Scientist: The target is phosphoglycolate phosphatase from Alphaproteobacteria: MKRDYTGWTLVFDLDGTLVETAPDLHAALNHTLAFKGLGPVTLDMIRMMIGDGAKALIRKGLTHHETAIDDDEIQNVLWPIFLDHYSKNIIRHSRPFDAVIDCLDQFKQGGATMAVCTNKAQHLAEMILKGLEIDEYFSAIVGGDALPVKKPDAAHLLTTIARANGDPTRAIMIGDSQTDEKAARNAGLPFVFVSIGYGNLSSQPDERIRSIDHWRDLPQALSQLAG

The starting binder is a 124-residue nanobody: EVQLVESGGGLVKPGGSLRLSCAASGFTFRNYGMAWFRQAPGKEREFVSAIGRSGKTRYADSVKGRFTISRDNAKNSLYLQMNSLRAEDTAVYYCAADQRAPGHYSLEEYYSYWGQGTLVTVSS

Predicted complex (target, then binder):
Amino acid sequence: MKRDYTGWTLVFDLDGTLVETAPDLHAALNHTLAFKGLGPVTLDMIRMMIGDGAKALIRKGLTHHETAIDDDEIQNVLWPIFLDHYSKNIIRHSRPFDAVIDCLDQFKQGGATMAVCTNKAQHLAEMILKGLEIDEYFSAIVGGDALPVKKPDAAHLLTTIARANGDPTRAIMIGDSQTDEKAARNAGLPFVFVSIGYGNLSSQPDERIRSIDHWRDLPQALSQLAG
Amino acid sequence: EVQLVESGGGLVKPGGSLRLSCAASGFTFRNYGMAWFRQAPGKEREFVSAIGRSGKTRYADSVKGRFTISRDNAKNSLYLQMNSLRAEDTAVYYCAADQRAPGHYSLEEYYSYWGQGTLVTVSS
Repeated sequence: MKRDYTGWTLVFDLDGTLVETAPDLHAALNHTLAFKGLGPVTLDMIRMMIGDGAKALIRKGLTHHETAIDDDEIQNVLWPIFLDHYSKNIIRHSRPFDAVIDCLDQFKQGGATMAVCTNKAQHLAEMILKGLEIDEYFSAIVGGDALPVKKPDAAHLLTTIARANGDPTRAIMIGDSQTDEKAARNAGLPFVFVSIGYGNLSSQPDERIRSIDHWRDLPQALSQLAG
Repeated sequence: EVQLVESGGGLVKPGGSLRLSCAASGFTFRNYGMAWFRQAPGKEREFVSAIGRSGKTRYADSVKGRFTISRDNAKNSLYLQMNSLRAEDTAVYYCAADQRAPGHYSLEEYYSYWGQGTLVTVSS
């Protein structure tokens, strides 16, 4: 029987929550490292490096190779190279996680309002969601550069809900990192952690948090948090 | 269980037409991206055409204007109308599907499920 989500707003992170983006970030980082004459990092390494943005990813790649950090070079040379490659290959390997589309379809059919709150740049988030043909599920997409502040600031999450015409008193954040956890806590919202992504959950107990290791379990986690 | 079953292959003269079908079962068909690939003898499997969940289509340059991909969500079926066939179109044609298939439907590693193929021979 289909669950009724009427009046609820579900807010999702993008990278590591809706979409497995690591493979295309991996290709872009290795392209950038090759420009510096450096060898590639592995996909397993990059999964541990994602979450702090493209410049941080480049910095971690240089640190892995014990290369001196020059912030002007990162800003003015390496970051543009990374972005050019990434944007041209934005969904070459990126895909929604298993069961994501079935769940989004179920939530839409059940009357949920859905939105994306991501620290990824607005234009890139829109390109990914449109290219994967999942953009029309979301009433709002708010990227990391769309506002003066971003996650873990509560305003990023609360503004996302407002732009989706959602009710912030009946909203749940779904994400894969401590940044998402903190944003939800700062906004006073329940949180569902998806362990298949790139980040970790804090060790602090919280009755308003659930953890799932597959999207098929998201409907049950939401029912436990509703109320 | 997921099944993709191709049909409609056969022998056809150059300039002729064939219509391939792929019957799908074991998954929610409308939520899947679908594609046709082909493999000529001694060659690597190559992209032919894809159709997304939204109905948006993509074609390999070698078949544009001659082949038309379509889907019927009510019948859980994928089709490929092949017109103006040439000897170079001779191949085993494979139906492929994946829920996670992105807007780039041309890379075979994006497709988790494959049919067994149907042979198309274009010959005098």

How does it sit, numbering each chain sequentially rather than by an antibody scheme?

Colleague: Every structure and binding outcome here is computed, not measured. In CDR1, Arg30 forms a salt bridge with target Asp105, and Asn31 meets target Ile101 and Asp102. CDR2 lies by target Leu132 and Glu133, while CDR3 follows the target's stretch from Ile91 to Asp102. Each design adds mutations to the template, meaning the best binder so far.

Scientist: Take P102L with L107Y. Binder Pro102 grazes target Leu132, and binder Leu107 has no lasting contact. Does this design improve predicted binding?

Colleague: No, it is a regression, with no reliable pose. Proline may help shape CDR3, but its effect cannot be separated from the tyrosine's.

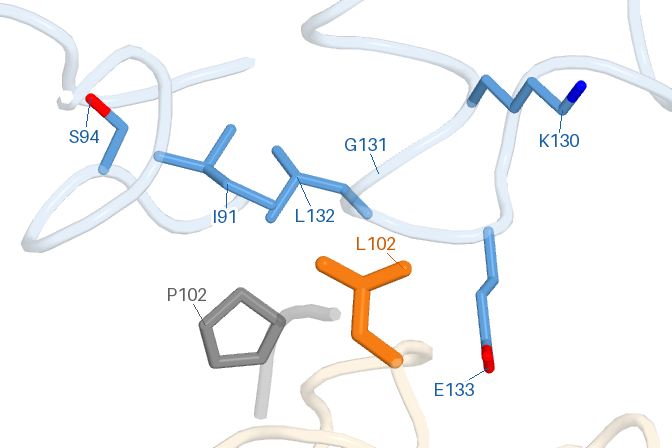
P102L overlaid on the template's pose, with the old side chain gray, the new one orange, and target residues, including Leu132 and Glu133, blue. Here and below, any dashes link polar atoms that lie close in one sampled model; the text counts only contacts that most of the models share.

Scientist: Give a verdict on G52I, R53Y and R100G: tighter, looser or the same? Binder Gly52 brushes target Glu133. Binder Arg53 rests on target Ile101 and hydrogen-bonds to the backbone of Leu132 and Glu133, while binder Arg100 lies against target Arg95, Pro96 and Asp98.

Colleague: Looser, by prediction. No convincing arrangement emerges. Tyrosine may be unable to reproduce arginine's backbone bonds, and glycine leaves no side chain to pack.

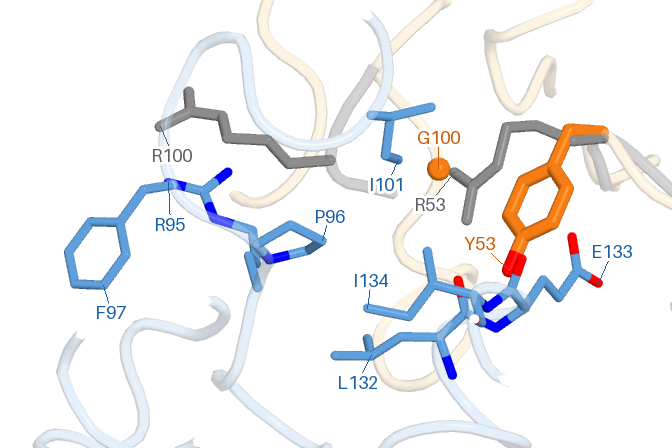
R53Y and R100G overlaid on the template's pose, near target Arg95, Pro96, Ile101 and Glu133.

Scientist: R100Y replaces that arginine beside target Arg95, and Y105T changes a binder tyrosine with no stable partner. Do they weaken or strengthen the association?

Colleague: They are predicted to weaken it, leaving the placement uncertain. Removing a positive charge near target Arg95 sounds attractive, but any relief is apparently outweighed.

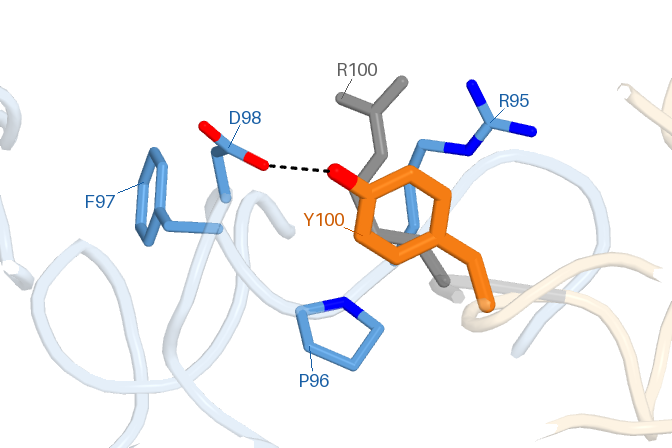
R100Y beside target Arg95, Pro96, Phe97 and Asp98.

Scientist: Is N31S with Y110W better, worse or the same as the template? Binder Asn31 touches target Ile101 and hydrogen-bonds to Asp102. Binder Tyr110 lies against target His93 and Arg95, with hydrogen bonds to Arg92 and Arg95.

Colleague: Worse, as modelled, and without a dependable pose. Serine may be too short, and tryptophan lacks the hydroxyl that could reach the target's backbone.

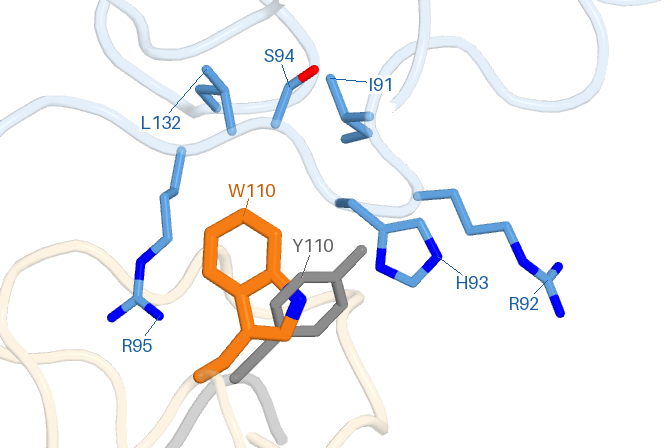
Y110W beside target Arg92, His93 and Arg95.

Scientist: Characterise the outcome of S54R with R58H. Binder Ser54 hydrogen-bonds to target Glu133, while binder Arg58 makes no consistent contact.

Colleague: Improved predicted binding, so this becomes the template. Binder Arg54 forms salt bridges with target Asp135 and Glu136, packs against Glu133 and Glu136, and bonds to Glu133's backbone. Binder His104 trades packing on target Ile91 for His93, which binder Tyr110 releases, and gains a bond to target Arg92's backbone. Binder His58 finds no steady partner. A long cation reaching an acidic patch is the likelier explanation, though neither mutation appears alone.

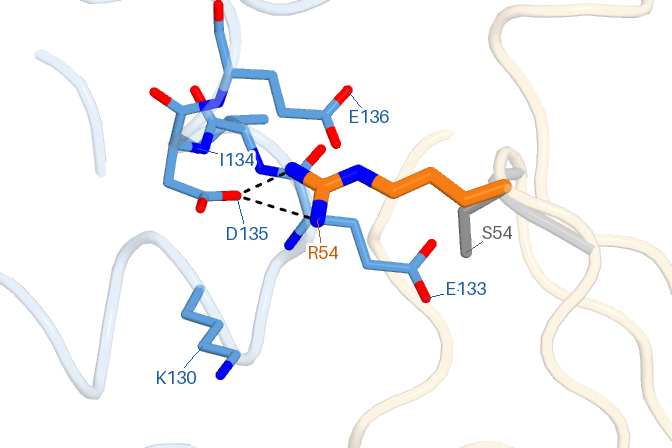
S54R beside target Glu133, Asp135 and Glu136.

Scientist: Is binding gained or reduced with R30L, R53Y and R100S? These arginines respectively pair with target Asp105, bond to the Leu132 and Glu133 backbone, and lean on Arg95 and Pro96.

Colleague: Reduced, in the prediction, and the binder sits differently. Its Leu30 has no regular contact, its Tyr53 lies on target Arg95 and Leu132 while keeping a backbone bond to Glu133, and its Ser100 bonds to target Arg92's backbone. These contacts seem not to repay those lost.

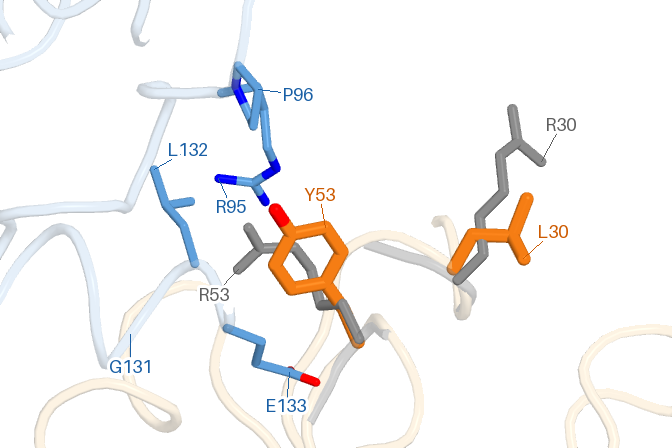
R53Y and R30L, with the template overlaid on the new pose and target Arg95, Leu132 and Glu133 drawn.

Scientist: R53I and R54H change the arginines that bond to the target's backbone around Glu133 and bridge to its Asp135 and Glu136. Is that an improvement?

Colleague: No, a large predicted regression, with no trustworthy pose. Isoleucine's side chain cannot hydrogen-bond, and histidine is shorter and mostly neutral, so CDR2 probably loses its polar grip.

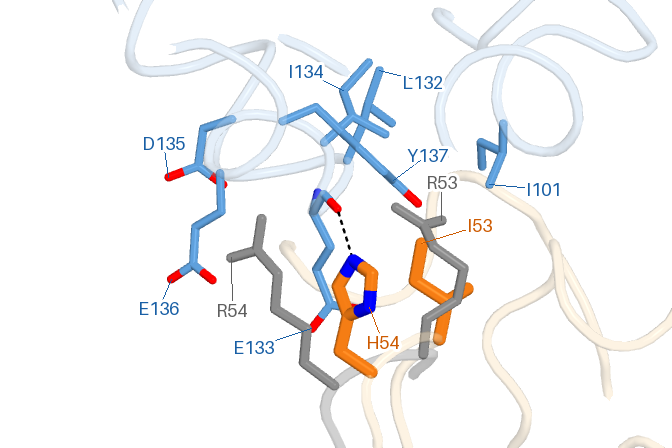
R53I and R54H near target Leu132, Glu133, Asp135 and Glu136.

Scientist: Your verdict on T28P, R53N and R100K? Binder Thr28 skims target Asp102, while the arginines contact target Ile101, Leu132 and Glu133, and target Arg95 and Pro96, respectively.

Colleague: Much looser, as computed. The pose is unresolved. Asparagine may lack the reach, and lysine keeps the charge without arginine's flat, hydrogen-bonding tip. Proline could also disturb CDR1.

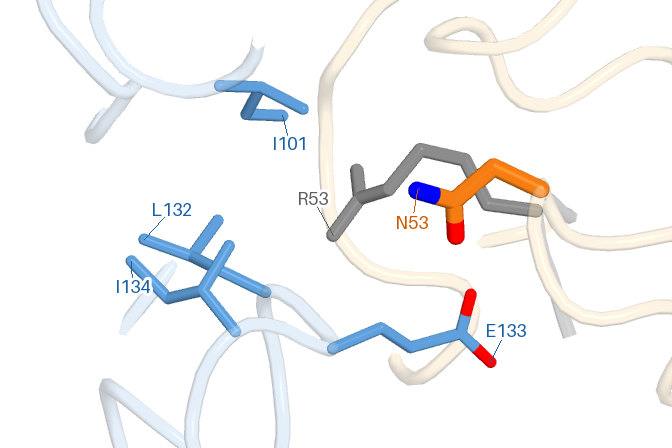
R53N beside target Ile101, Leu132 and Glu133.

Scientist: Do K56E, Q99R and H104G weaken or strengthen the association? Binder Lys56 grazes target Glu133. Binder Gln99 packs against target Ile101 and bonds to Asp102 and Ala99's backbone. Binder His104 bonds to the backbone of target Ile91 and Arg92 and touches His93.

Colleague: They greatly strengthen it in the prediction, and all three enter the template. Binder Arg99 still rests on target Ile101 and forms salt bridges with Asp102 and Asp105. Binder Glu56 and Gly104 hardly touch the target. The pose shifts: binder Arg54 and Arg100 gain bonds to the backbone of target Lys130 and Pro96 respectively, while binder Arg30 and Asn31 lose their contacts. Arg99 plausibly takes over the acidic helix from CDR1, though the other mutations may contribute.

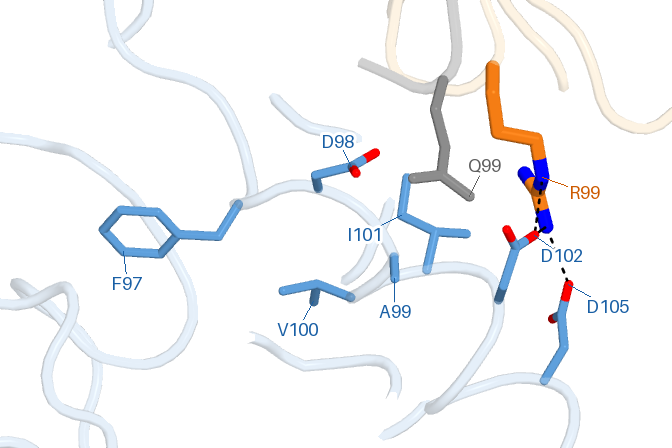
Q99R beside target Ile101, Asp102 and Asp105.

Scientist: Is the design with G52L, R54S and R99G better, worse or the same? The glycine brushes target Glu133, binder Arg54 pairs with target Asp135 and Glu136, and binder Arg99 with target Asp102 and Asp105.

Colleague: Far worse, by prediction, with no credible placement. Removing the cations facing both acidic patches is the probable cause, and leucine may add crowding.

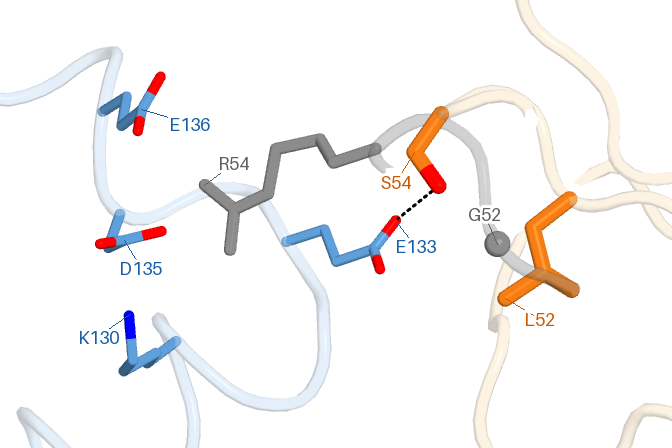
R54S and G52L near target Lys130, Glu133, Asp135 and Glu136.

Scientist: How would you characterise R99S with R100Y? Binder Arg99 bridges to the target's helix aspartates, and binder Arg100 packs against target Pro96 and Ile101, bonding to the proline's backbone.

Colleague: Severely impaired predicted binding. No clear pose remains. Serine presumably cannot span the aspartates, and tyrosine may fit poorly where arginine bends along the loop.

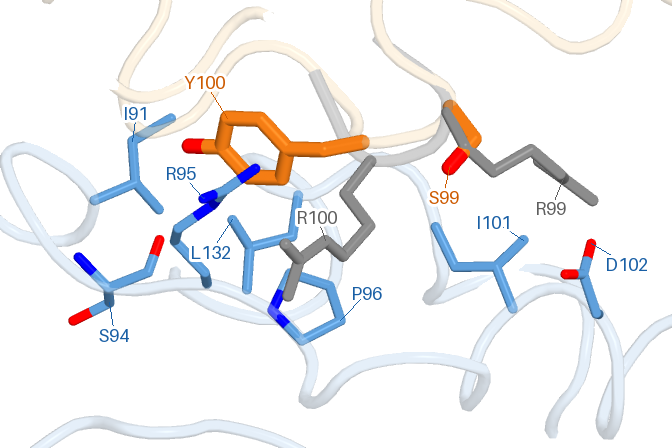
R100Y and R99S overlaid on the template's pose, near target Arg95, Pro96, Ile101 and Asp102.

Scientist: Is binding gained or reduced with D98E and R99T? Binder Asp98 forms a salt bridge with target Arg95, next to binder Arg99's bridges to target Asp102 and Asp105.

Colleague: Sharply reduced, as modelled, with the placement in doubt. Threonine lacks arginine's charge and length, which may suffice to explain it. Glutamate retains its charge but could misalign the neighbouring bridge.

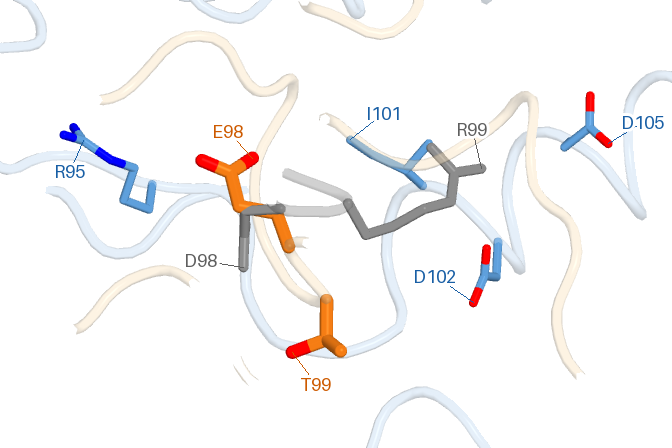
R99T and D98E near target Arg95, Asp102 and Asp105.

Scientist: Does R53Q with E56K represent an improvement? Binder Arg53 bonds to the backbone of target Leu132 and Glu133, and binder Glu56 only skims that glutamate.

Colleague: No, a major computed regression, without a reliable pose. Glutamine may fall short of the backbone carbonyls. Earlier templates accommodate Lys56, which points toward R53Q without isolating it.

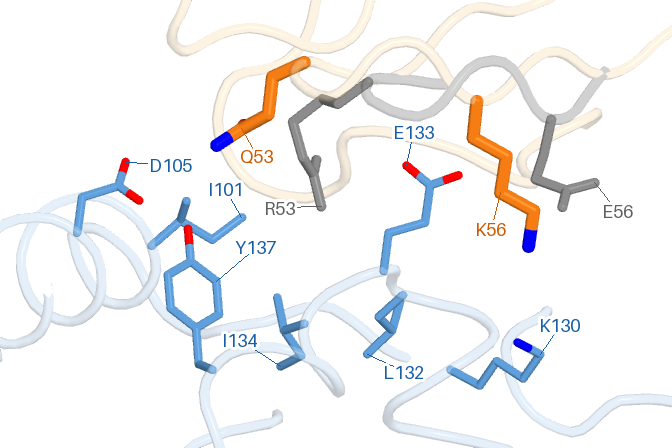
R53Q and E56K near target Ile101, Leu132 and Glu133.

Scientist: Tighter, looser or the same with R54Y, R100Y and E109S? Binder Arg54 pairs with target Asp135 and Glu136, binder Arg100 lies on target Pro96 and Ile101, and binder Glu109 has no persistent contact.

Colleague: Far looser, the prediction says, and no pose is convincing. Tyrosines provide bulk but cannot form salt bridges, which probably matters most at position 54.

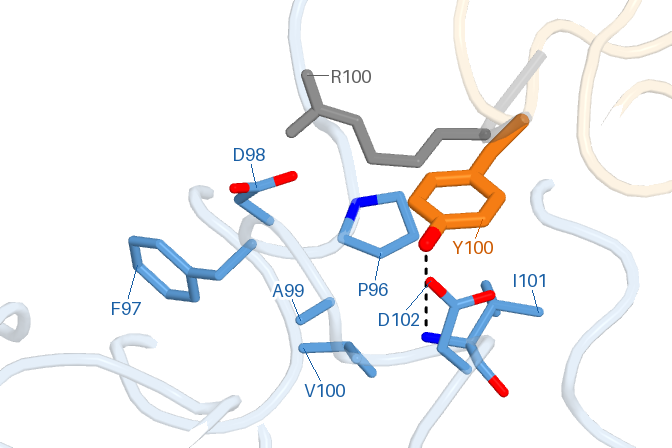
R100Y beside target Pro96, Asp98 and Ile101.

Scientist: Do R100W, L107T and Y110L weaken or strengthen the association? Binder Arg100 bonds to target Pro96, binder Leu107 grazes target Arg92 and His93, and binder Tyr110 packs and hydrogen-bonds with target His93 and Arg95.

Colleague: They are expected to weaken it greatly. The arrangement is uncertain, but leucine gives up tyrosine's ring and hydroxyl, and rigid tryptophan may not follow the target loop as arginine does.

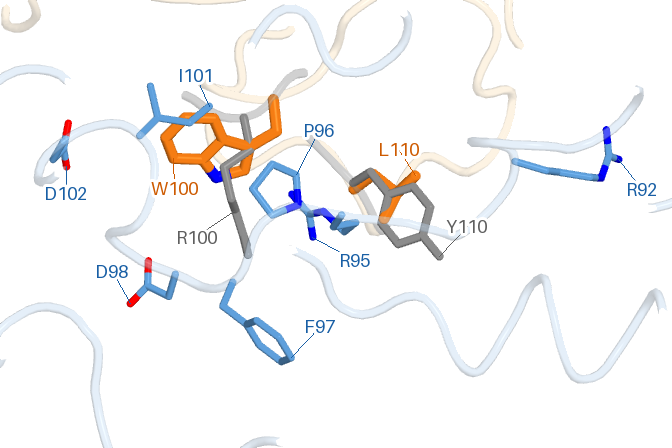
R100W and Y110L overlaid on the template's pose, near target Arg92, Arg95, Pro96 and Ile101.

Scientist: Are G52R, R99Q and R100G together better, worse or the same? The old residues respectively brush target Glu133, bridge to Asp102 and Asp105, and rest on Pro96 and Ile101.

Colleague: Much worse for predicted binding. In a shifted pose, binder Arg52 bridges to target Glu133 and bonds to Gly131's backbone, and CDR1 regains its starting contacts. However, binder Gln99 merely packs against target Ile101, and binder Gly100 makes only a backbone bond to target Arg95. Binder Arg53 and Arg54 each lose a bond to the target's backbone. The new salt bridges apparently cannot compensate.

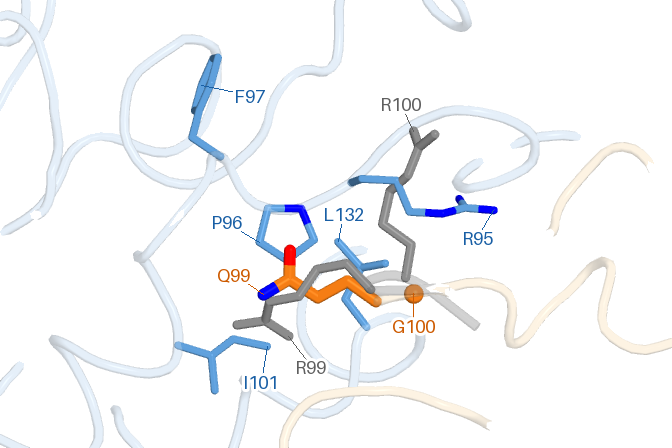
R100G and R99Q, with the template overlaid on the new pose, near target Arg95, Pro96 and Ile101.

Scientist: Characterise G52R with Y105F. Binder Gly52 lightly touches target Glu133. In this template, binder Tyr105 packs against target Arg95 and Leu132 and bonds to Ser94's backbone.

Colleague: Heavily impaired binding, as computed. Binder Arg52 reaches target Gly131 and Glu133, but binder Phe105 holds no stable contact. The pose shifts, with binder Arg53 exchanging its bond to target Leu132 for a bridge to Glu136. The missing hydroxyl may unseat the ring, or the added bulk may displace CDR2.

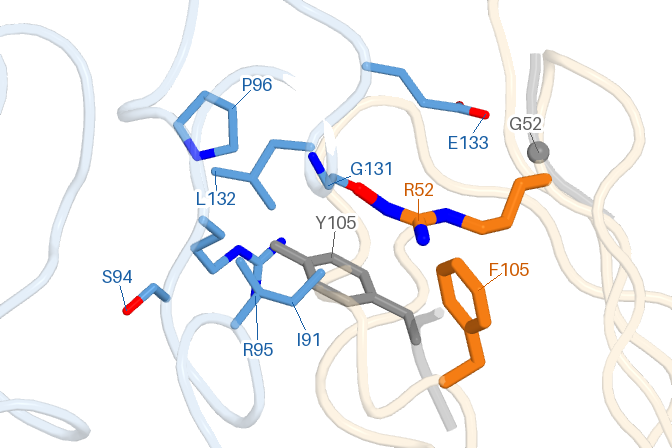
Y105F and G52R near target Ser94, Arg95, Gly131, Leu132 and Glu133.

Scientist: Which design ranks highest overall?

Colleague: The template carrying S54R, K56E, R58H, Q99R and H104G: EVQLVESGGGLVKPGGSLRLSCAASGFTFRNYGMAWFRQAPGKEREFVSAIGRRGETHYADSVKGRFTISRDNAKNSLYLQMNSLRAEDTAVYYCAADRRAPGGYSLEEYYSYWGQGTLVTVSS

It is predicted to bind far better than the start, with moderate confidence in the interface.

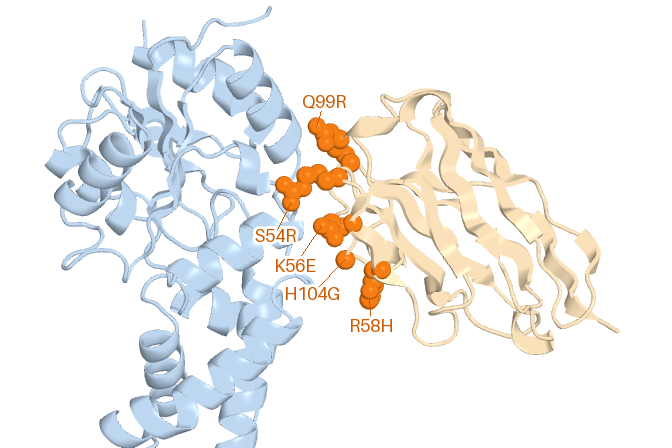
The whole final complex, with the target pale blue, the binder pale orange and side chains differing from the start as orange spheres.

Scientist: What does this target want from a binder?

Colleague: The predictions favor long cations at two acidic patches: binder Arg54 facing target Asp135 and Glu136, and binder Arg99 facing target Asp102 and Asp105. They also favor hydrogen-bond donors for exposed target backbone: binder Arg53 at target Leu132 and Glu133, binder Arg100 at target Pro96, and binder Tyr105 at target Ser94. Around target Arg95, the binder offers a short acid, Asp98, and the rings of Tyr105 and Tyr110, while its Pro102 packs along target Gly131 to Glu133.

They disfavor enlarging binder Gly52, stripping those tyrosines of their hydroxyls, or replacing the interface arginines, even Arg100 despite its positively charged neighbour on the target. Because every design combines mutations, these preferences remain inferences about individual positions.